The starting design was a 121-residue nanobody (VHH) that sat across helices and loops of a probable Fe(2+)-trafficking protein from the Bacteroidota/Chlorobiota group. All structures and binding outcomes here are computed predictions, and experiments might show something different.

Target sequence: MSERLVNCVRLKAELPGLDTPPLPNELGQRIFENVSKEAWAEFLEHFKMVINEYRLDLTSPMADQVFEQKAEEFFFSDNYRMPEGYVPEKP

Starting nanobody: QVQLQESGGGLVQPGGSLRLSCAASGGTDEGYLASWVRQAPGEGREWVSSIFKFDDVAFYADSVKGRFTIARDNVKNTLYLLMDSLKSDDTAVYYCAKKEYTKSGRPETHWGQGTQVTVSS

Here is the predicted structure of the unmutated complex.
């Protein structure tokens, strides 16, 4: 009972989950239950770009709000909708 | 009450290196984010780096990426900032910070007193 799997909402597969909630709040619990280690790592790489684009100070309350907003968008927003007329490039 | 004490600052030549330390005592020891922030004379505070408690994932400001490394030692309850390739622009007072959640669920940031880093030829 040492390995915990989750049905990862981002990667659409049953994958190893996080060992503990990444935030001590309701969103952290949702991520713990529904997001794999791999998907979480992908979000953190994405968030590095957000930090530098917005010049976030991670000690500020604003950064807490942006982090949670971006995490919720990345994992739990209703389907990212491709713009109308978007033609996928090759895979 | 968590208390933070920085050390390791000093005077160094451009291109040199320093290691800053931040010892933590007291508090709940359940902080989830530890950070370094700096403030140069006459300027506002500039976030430098943070590290998650979760699995030591680190974040860096563009101005220090590739030159600075943040690390934690959970056994000693100590946060480090390894600074390489120092430039005059890195001259500042460096503060460590630890973000903890209170029992009411509100985040609260605790600050150290700072350590001076001066990069000068």
């Amino acid at each position: 009972m040492s390995e915990r799997l989750v049905n990862c909402v981002r990667l659409k597969a049953e994958l190893p989950g996080l060992d503990t909630p990444p935030l001590p709040n309701e969103l952290g619990q949702r991520i713990f239950e529904n997001v794999s280690k791999e998907a979480w790592a992908e979000f953190l790489e994405h968030f590095k770009m957000v930090i530098n684009e917005y010049r976030l100070d991670l000690t500020s309350p604003m950064a807490d709000q942006v982090f949670e907003q971006k995490a919720e968008e990345f994992f739990f927003s209703d389907n990212y909708r491709m713009p109308e007329g978007y033609v996928p490039e090759k895979p | 009450q968590v208390q933070l004490q920085e050390s390791g600052g000093g005077l160094v030549q451009p291109g040199g290196s320093l290691r800053l330390s931040c010892a933590a005592s007291g508090g709940t020891d359940e902080g989830y984010l530890a950070s370094w922030v700096r403030q140069a004379p006459g300027e506002g505070r500039e976030w430098v780096s943070s590290i998650f408690k979760f699995d030591d994932v680190a974040f860096y400001a563009d101005s220090v990426k590739g030159r600075f490394t943040i690390a934690r030692d959970n056994v000693k309850n100590t946060l480090y900032l390894l600074m390489d390739s120092l430039k005059s622009d890195d001259t500042a007072v460096y503060y460590c910070a630890k973000k903890e959640y209170t029992k009411s669920g509100r985040p609260e940031t605790h600050w150290g007193q700072g350590t001076q880093v001066t990069v000068s030829s």

Residues are numbered sequentially along each chain, without an antibody scheme. At the centre of the interface, target Leu58 was surrounded by binder Leu33, Trp47, Ser50 and Phe59. From CDR2, Phe52, Val57 and Phe59 covered Leu44 on a target helix, while Phe54 reached target Leu18 and Trp40. In CDR3, Lys99 hydrogen-bonded to the backbone of the target's Leu58 loop and formed a salt bridge with target Asp64.

## Design 1

The starting design served as the first template and received p.Phe52Tyr + p.Phe59Tyr + p.Lys99His. Both phenylalanines had touched target Leu44, and the lysine had paired with target Asp64. Computed binding went down sharply, and no reliable pose emerged. Burying new hydroxyls could be costly, as could shortening the lysine to a mostly neutral histidine, but the effects could not be separated.

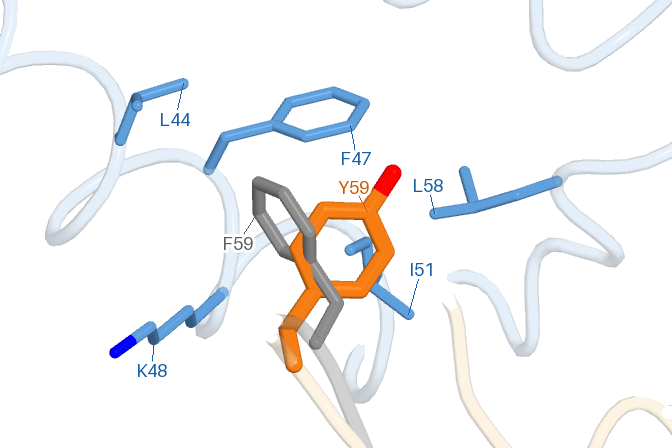
Binder p.Phe59Tyr on the template pose, with the old side chain gray, the new one orange, and target Leu44, Phe47, Lys48, Ile51 and Leu58 blue. Only one of the repeated predictions is pictured each time, with dashes for its possible hydrogen bonds; the text counts only contacts that most of the models share.

## Design 2

In p.Phe52His + p.Phe59Ala + p.Tyr101Asp, the same phenylalanines changed along with a tyrosine that had rested on target Pro24. This design ranked far lower. Its placement was uncertain, plausibly because so much nonpolar surface had been removed.

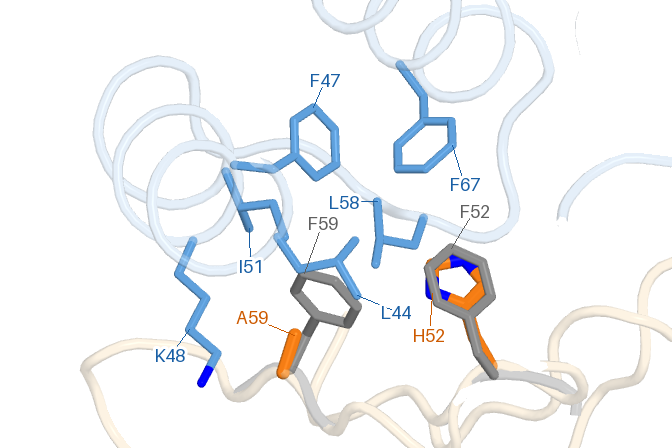
Binder p.Phe59Ala and p.Phe52His, overlaid on the template pose near target Leu44, Phe47, Leu58 and Phe67.

## Design 3

Next came p.Phe54Pro + p.Phe59Leu + p.Tyr101Arg. The original rings had met, respectively, target Leu18 and Trp40, the patch around target Phe47, and target Pro24. Predicted affinity was lower. There was no dependable pose to inspect, though proline may have distorted CDR2 and leucine would cover less of the helix.

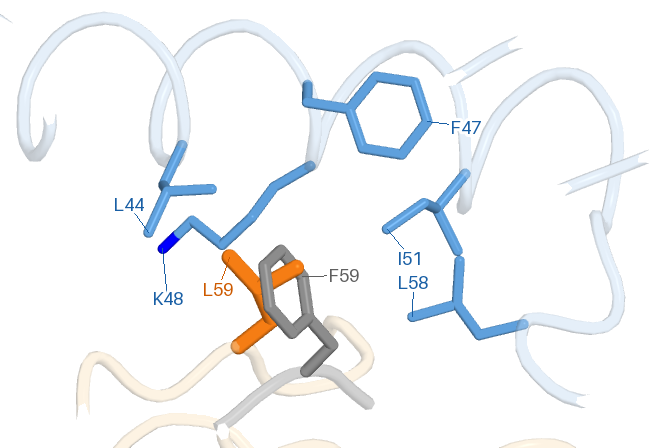
Binder p.Phe59Leu beside target Leu44, Phe47, Lys48, Ile51 and Leu58.

## Design 4

The pair p.Leu33Tyr + p.Val57Leu enlarged side chains that had lain against target Leu58 and Leu44, respectively. The nanobody was predicted to bind much more weakly and could not be placed with confidence. Crowding at one or both sites seemed a reasonable explanation.

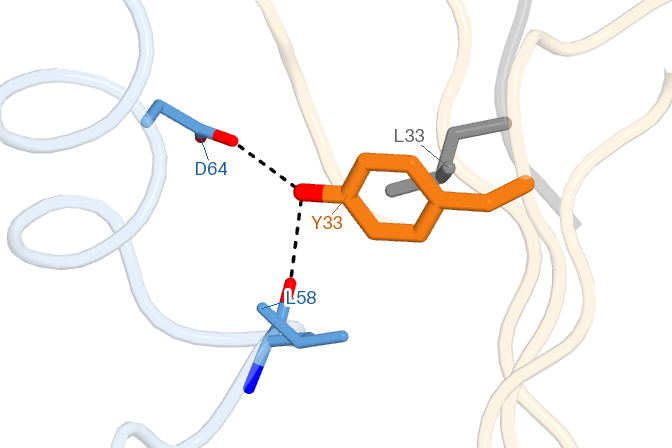
Binder p.Leu33Tyr with target Leu58 and Asp64.

## Design 5

This design combined p.Tyr32Phe + p.Leu33Tyr + p.Phe54Ile. Binder Tyr32 had touched target Leu23 and hydrogen-bonded to Asp64, while the leucine had met target Leu58 and the phenylalanine target Leu18 and Trp40. It ranked far lower, with its position unresolved. Tyrosine at binder position 33 was again a suspect, although it was never tested alone.

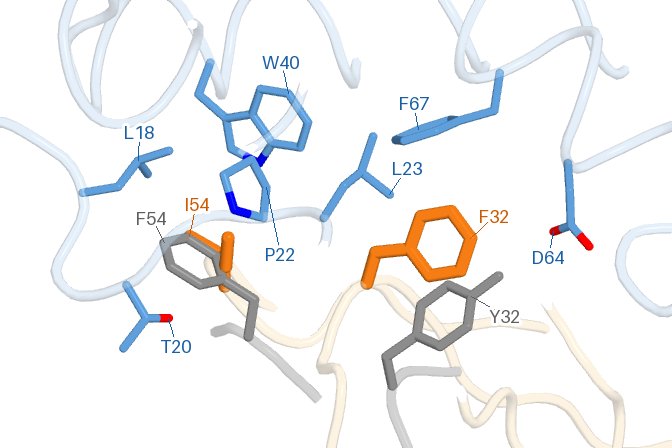
Binder p.Phe54Ile and p.Tyr32Phe among target Leu18, Leu23, Trp40 and Asp64.

## Design 6

With p.Phe54His + p.Phe59Lys + p.Thr109Glu, the rings facing target Trp40 and Phe47 changed, as did a threonine bonded to the backbone of target Thr59. Computed binding went down steeply. No trustworthy pose resulted, but a lysine charge would probably be poorly accommodated among target Phe47, Ile51 and Leu58.

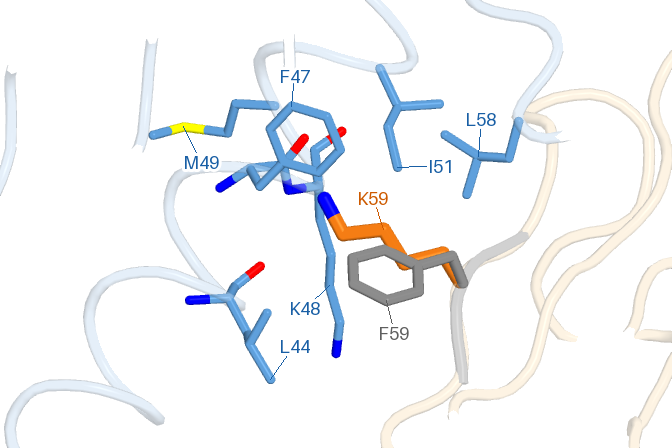
Binder p.Phe59Lys, laid onto the template pose by target Leu44, Phe47, Lys48, Ile51 and Leu58.

## Design 7

The mutations p.Ser50Met + p.Phe52Glu replaced a serine next to target Leu58 and the ring against target Leu44 and Phe67. Predicted affinity was far lower, and the binding mode was unclear. Methionine may have been too large for the serine's space, and glutamate would have faced hydrocarbon that could not offset its charge.

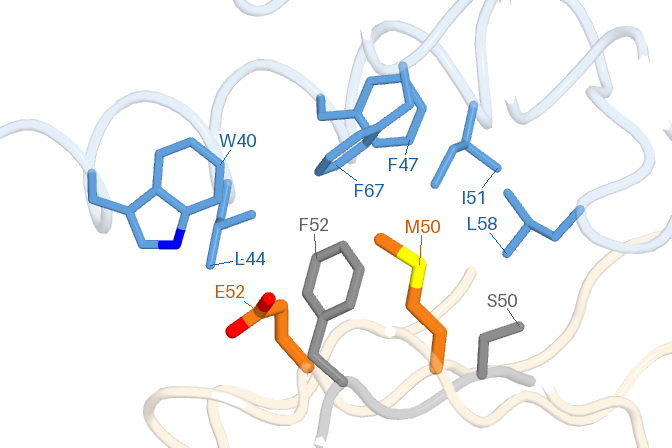
Binder p.Phe52Glu and p.Ser50Met with target Leu44, Leu58 and Phe67.

## Design 8

In p.Ser35Val + p.Ser50Met + p.Lys99Val, the first serine had only grazed target Thr59, the second had adjoined target Leu58, and the lysine had held that loop and target Asp64. The design was predicted to bind much worse and had no convincing pose. Valine cannot reproduce lysine's polar bonds, which likely contributed.

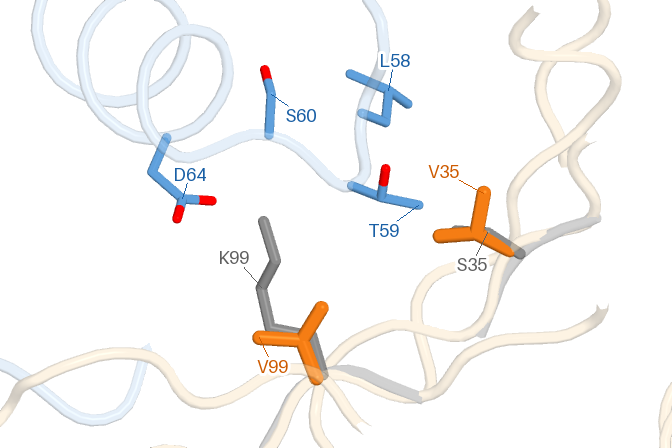
Binder p.Lys99Val and p.Ser35Val on the template pose, with target Leu58, Thr59, Ser60 and Asp64.

## Design 9

A single mutation, p.Phe52Lys, replaced the ring that had contacted target Leu44 and Phe67. Computed binding went down a long way. Although the new contacts could not be established, the loss belonged to this position and suggested that the nonpolar patch tolerated charge poorly.

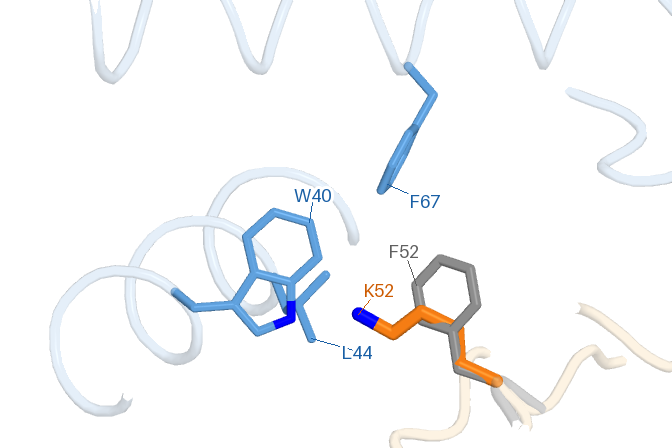
Binder p.Phe52Lys, superimposed on the template pose near target Trp40, Leu44 and Phe67.

## Design 10

On its own, p.Thr109Val exchanged the threonine bonded to the backbone of target Thr59 for a nonpolar residue of similar shape. Predicted affinity was essentially unchanged, and the template was kept. Valine only brushed target Thr59, so the hydrogen bond had apparently added little, perhaps because water could satisfy the same groups.

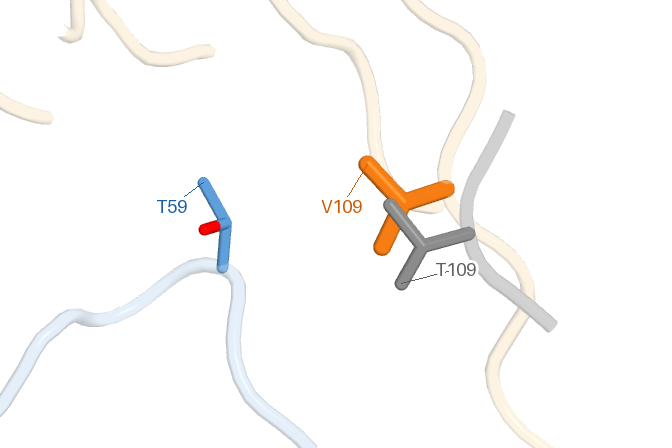
Binder p.Thr109Val next to target Thr59.

## Design 11

Both sites in p.Ser50Trp + p.Phe59Val had bordered target Leu58, and the phenylalanine had also spanned the target helix from Leu44 to Ile51. The design ranked lower, with no well-defined pose. Adding bulk at one site seemingly did not compensate for removing it at the other.

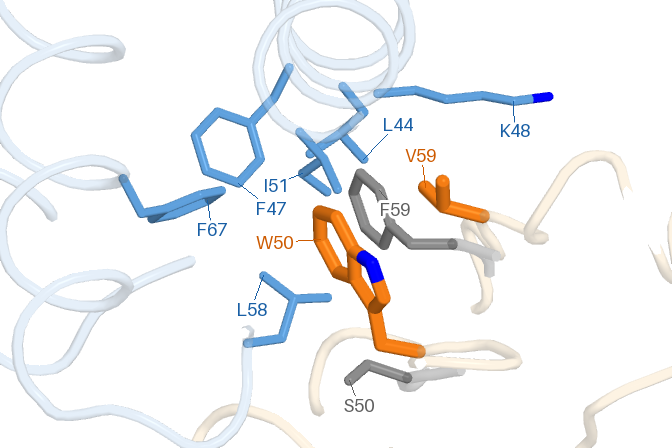
Binder p.Phe59Val and p.Ser50Trp facing target Leu44, Phe47, Ile51 and Leu58.

## Design 12

The set p.Phe54Tyr + p.Phe59Leu + p.Tyr101Ile altered the rings at target Trp40, Phe47 and Pro24, respectively. It was predicted to bind more weakly, and its contacts were uncertain. It shared leucine at binder position 59 with design 3, which suggested a preference for phenylalanine there without isolating it.

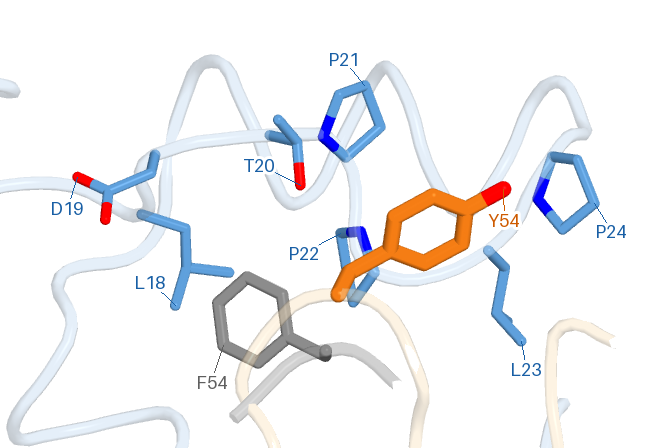
Binder p.Phe54Tyr alongside the target stretch from Leu18 to Pro24.

## Design 13

The lone mutation p.Phe52Met again changed the ring lying on target Leu44 and Phe67. Predicted affinity was much higher, and this design became the template. Binder Met52 kept the contact with target Leu44 but no longer packed steadily against Phe67, so the contacts alone did not explain the gain. A flexible, uncharged chain may have fitted better than the rigid ring, while avoiding the charge of the similarly flexible lysine.

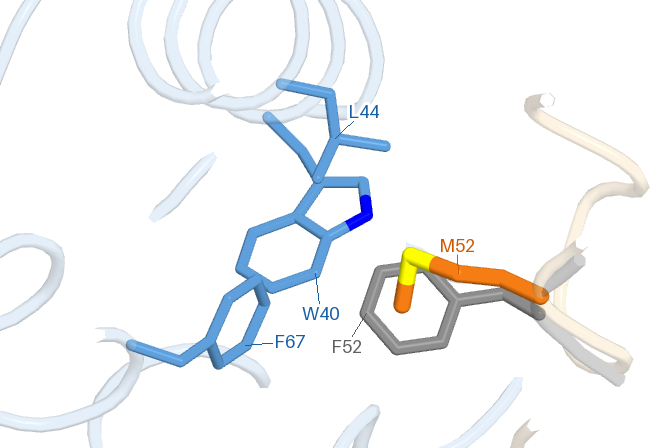
Binder p.Phe52Met with target Trp40, Leu44 and Phe67.

## Design 14

The new template received p.Asp29Leu + p.Glu30Ser + p.Thr109Ile. Neither CDR1 acid had made a lasting target contact, whereas the threonine had bonded to the backbone of target Thr59. Computed binding went up, and all three mutations were carried forward.

Binder Ile109 packed against target Thr59, while the new CDR1 residues still had no steady partner. Binder Met52 gained target Phe67, and binder Phe54 traded target Thr20 for Trp40. Hydrogen bonds from binder Tyr32 to target Asp64 and from binder Lys99 to target Ser60 were lost. Better packing or the removal of negative charge near an acidic target could have been responsible.

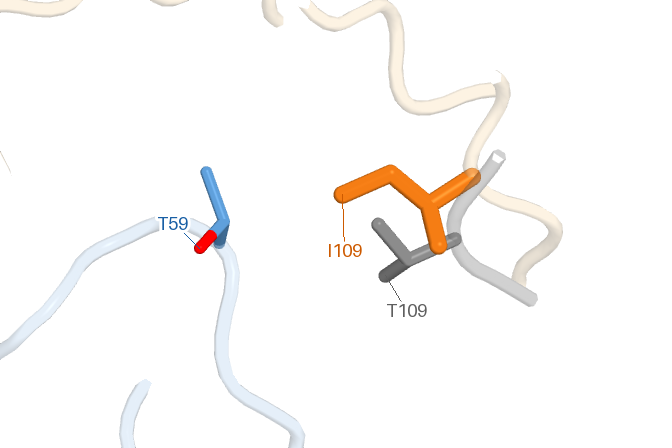
Binder p.Thr109Ile beside target Thr59.

## Design 15

In CDR3, p.Lys99Asp + p.Tyr101Phe + p.Gly105Tyr changed the lysine paired with target Asp64, the tyrosine on target Pro24 and a glycine that skimmed the same proline. The design ranked far below the template and could not be reliably positioned. Turning a salt bridge into a meeting of two acids was the likeliest cause, though the other mutations may have contributed.

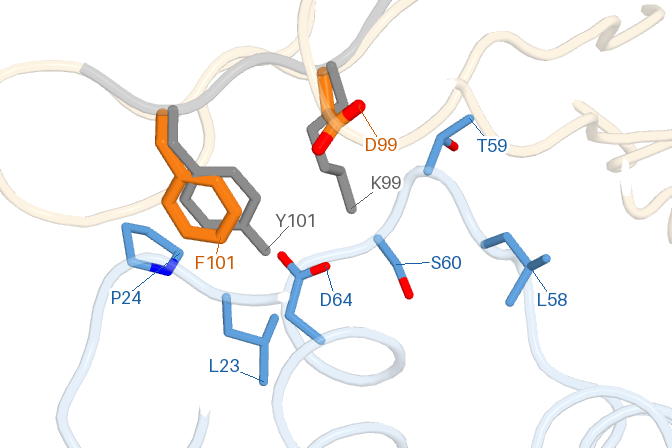
Binder p.Tyr101Phe and p.Lys99Asp on the template pose, near target Pro24, Leu58, Thr59 and Asp64.

## Design 16

The substitutions p.Tyr32Phe + p.Ser50Thr + p.Ile109Leu involved residues that, in this template, touched target Pro22, Leu58 and Thr59, respectively. The result was predicted to bind far worse.

Binder Phe32 spread over target Pro22, Leu23 and Pro24, the other two kept their partners, and binder Lys53 gained a hydrogen bond to target Thr20. However, target Leu58 lost its packing with binder Leu33 and its backbone bond to binder Lys99, and binder Phe54 left target Trp40. Together, these conservative changes may have nudged the nanobody off its central contacts.

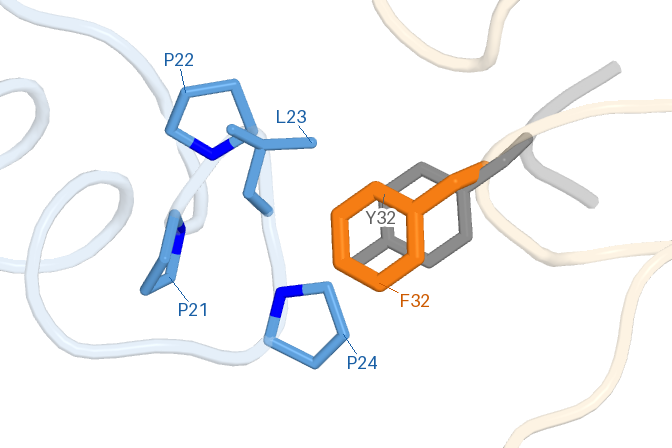
Binder p.Tyr32Phe with target Pro21, Pro22, Leu23 and Pro24.

## Design 17

In CDR2, p.Phe54Lys + p.Asp55Thr replaced a ring then resting on target Pro22 and Trp40 and an aspartate with no consistent contact. This design was predicted to bind more tightly and became the template.

Binder Lys54 hydrogen-bonded to target Thr20, and binder Thr55 joined the packing around target Leu44. The bonds from binder Tyr32 to target Asp64 and binder Lys99 to target Ser60 returned, and binder Pro107 settled against target Asp64, although binder Met52 lost target Phe67. Lysine probably suited position 54 better than 52 because it found a polar partner there, but either mutation could have driven the gain.

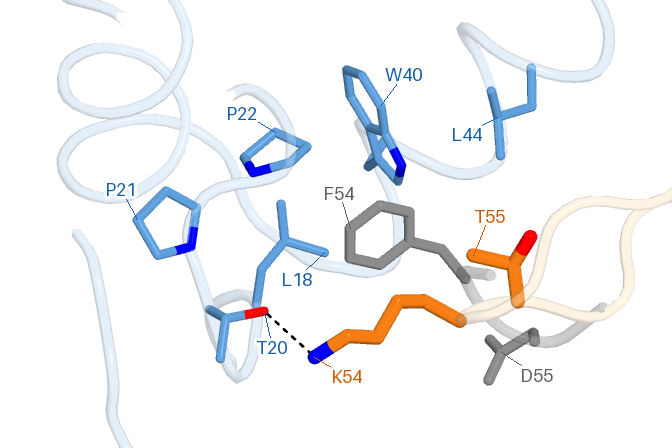
Binder p.Phe54Lys and p.Asp55Thr near target Thr20, Pro22, Trp40 and Leu44.

## Design 18

The combination p.Tyr32Lys + p.Phe59Glu + p.Gly105Asp followed. The tyrosine had bonded to target Asp64, the phenylalanine had covered target Phe47, Lys48, Ile51 and Leu58, and the glycine had lain just within reach of target Pro24. Predicted affinity was much lower, with no settled pose. Burying glutamate in the hydrophobic centre probably cost more than any pairing with target Lys48 could repay.

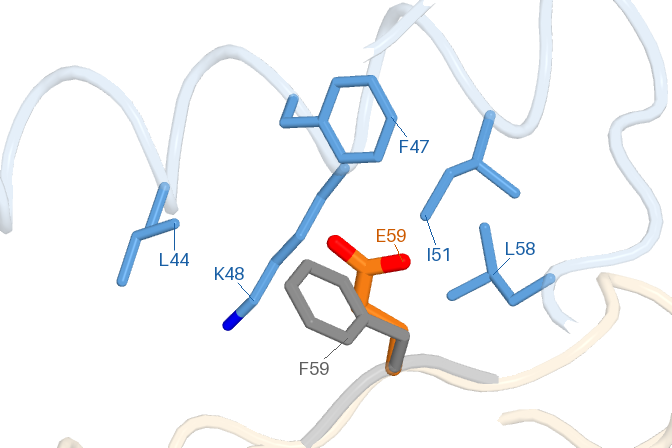
Binder p.Phe59Glu, overlaid on the template pose by target Leu44, Phe47, Lys48, Ile51 and Leu58.

## Design 19

In p.Tyr32Lys + p.Thr55Asp + p.Val57Phe, the tyrosine bonded to target Asp64 changed together with two residues lying on target Leu44. Computed binding went down heavily.

Binder Phe57 reached target Leu44, Glu45 and Lys48, but binder Lys32 and Asp55 made only glancing contacts. Binder Lys99 also lost its packing on target Thr59 and its bond to Ser60. The larger ring may have shifted the nanobody, or the other two losses may have loosened it.

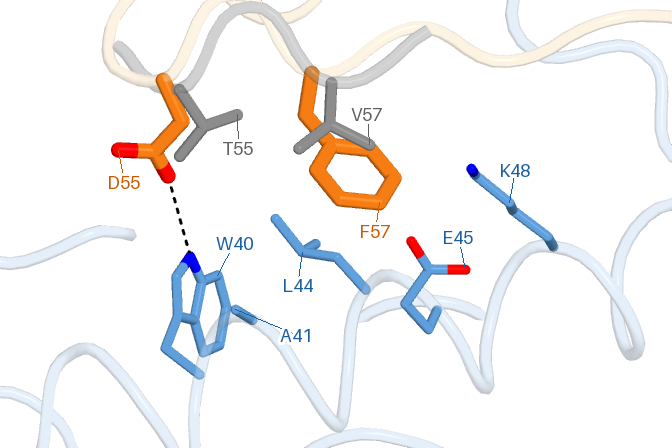
Binder p.Val57Phe and p.Thr55Asp against target Trp40, Leu44, Glu45 and Lys48.

## What the predictions favored

Design 17 was the best overall and ranked far higher than the start. It carried p.Asp29Leu + p.Glu30Ser + p.Phe52Met + p.Phe54Lys + p.Asp55Thr + p.Thr109Ile, and its interface was modelled with confidence.

Final nanobody: QVQLQESGGGLVQPGGSLRLSCAASGGTLSGYLASWVRQAPGEGREWVSSIMKKTDVAFYADSVKGRFTIARDNVKNTLYLLMDSLKSDDTAVYYCAKKEYTKSGRPEIHWGQGTQVTVSS

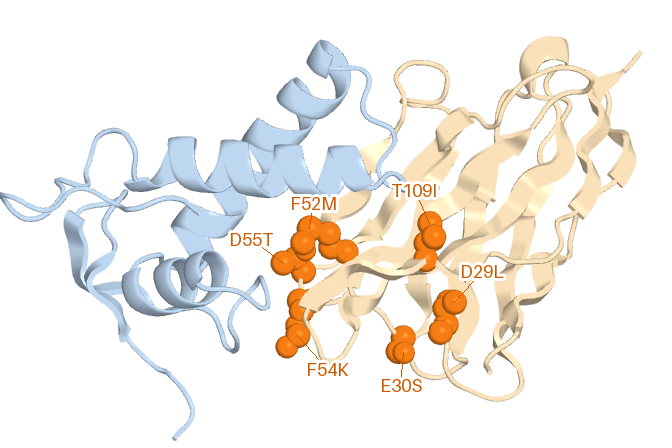
The whole final complex, with the target pale blue, the binder pale orange and side chains that differ from the start as orange spheres.

The predictions favored a closely fitted, largely nonpolar centre. Binder Leu33, Trp47, a small Ser50 and an aromatic Phe59 enclosed target Leu58, while binder Met52, Thr55 and Val57 covered target Leu44. Flexible, hydrophobic methionine at position 52 was the only gain traced to a single mutation.

Around that centre, they favored polar groups with defined partners: binder Lys99 for the target loop backbone and Asp64, binder Tyr32 for the same aspartate, and binder Lys54 for target Thr20. Binder Tyr101 supplied a ring for target Pro24, and binder Ile109 and Trp111 gave target Thr59 nonpolar cover, with no apparent need for a hydrogen bond at 109.

The predictions argued most directly against lysine at binder position 52. On the weaker evidence of combined mutations, they also disfavored an acid there, a smaller or charged residue at 59, added bulk at 33, 50 or 57, and replacement of binder Tyr32 or Lys99. New contacts at the rim did not rescue designs that loosened their hold on the target loop from Leu58 to Ser60.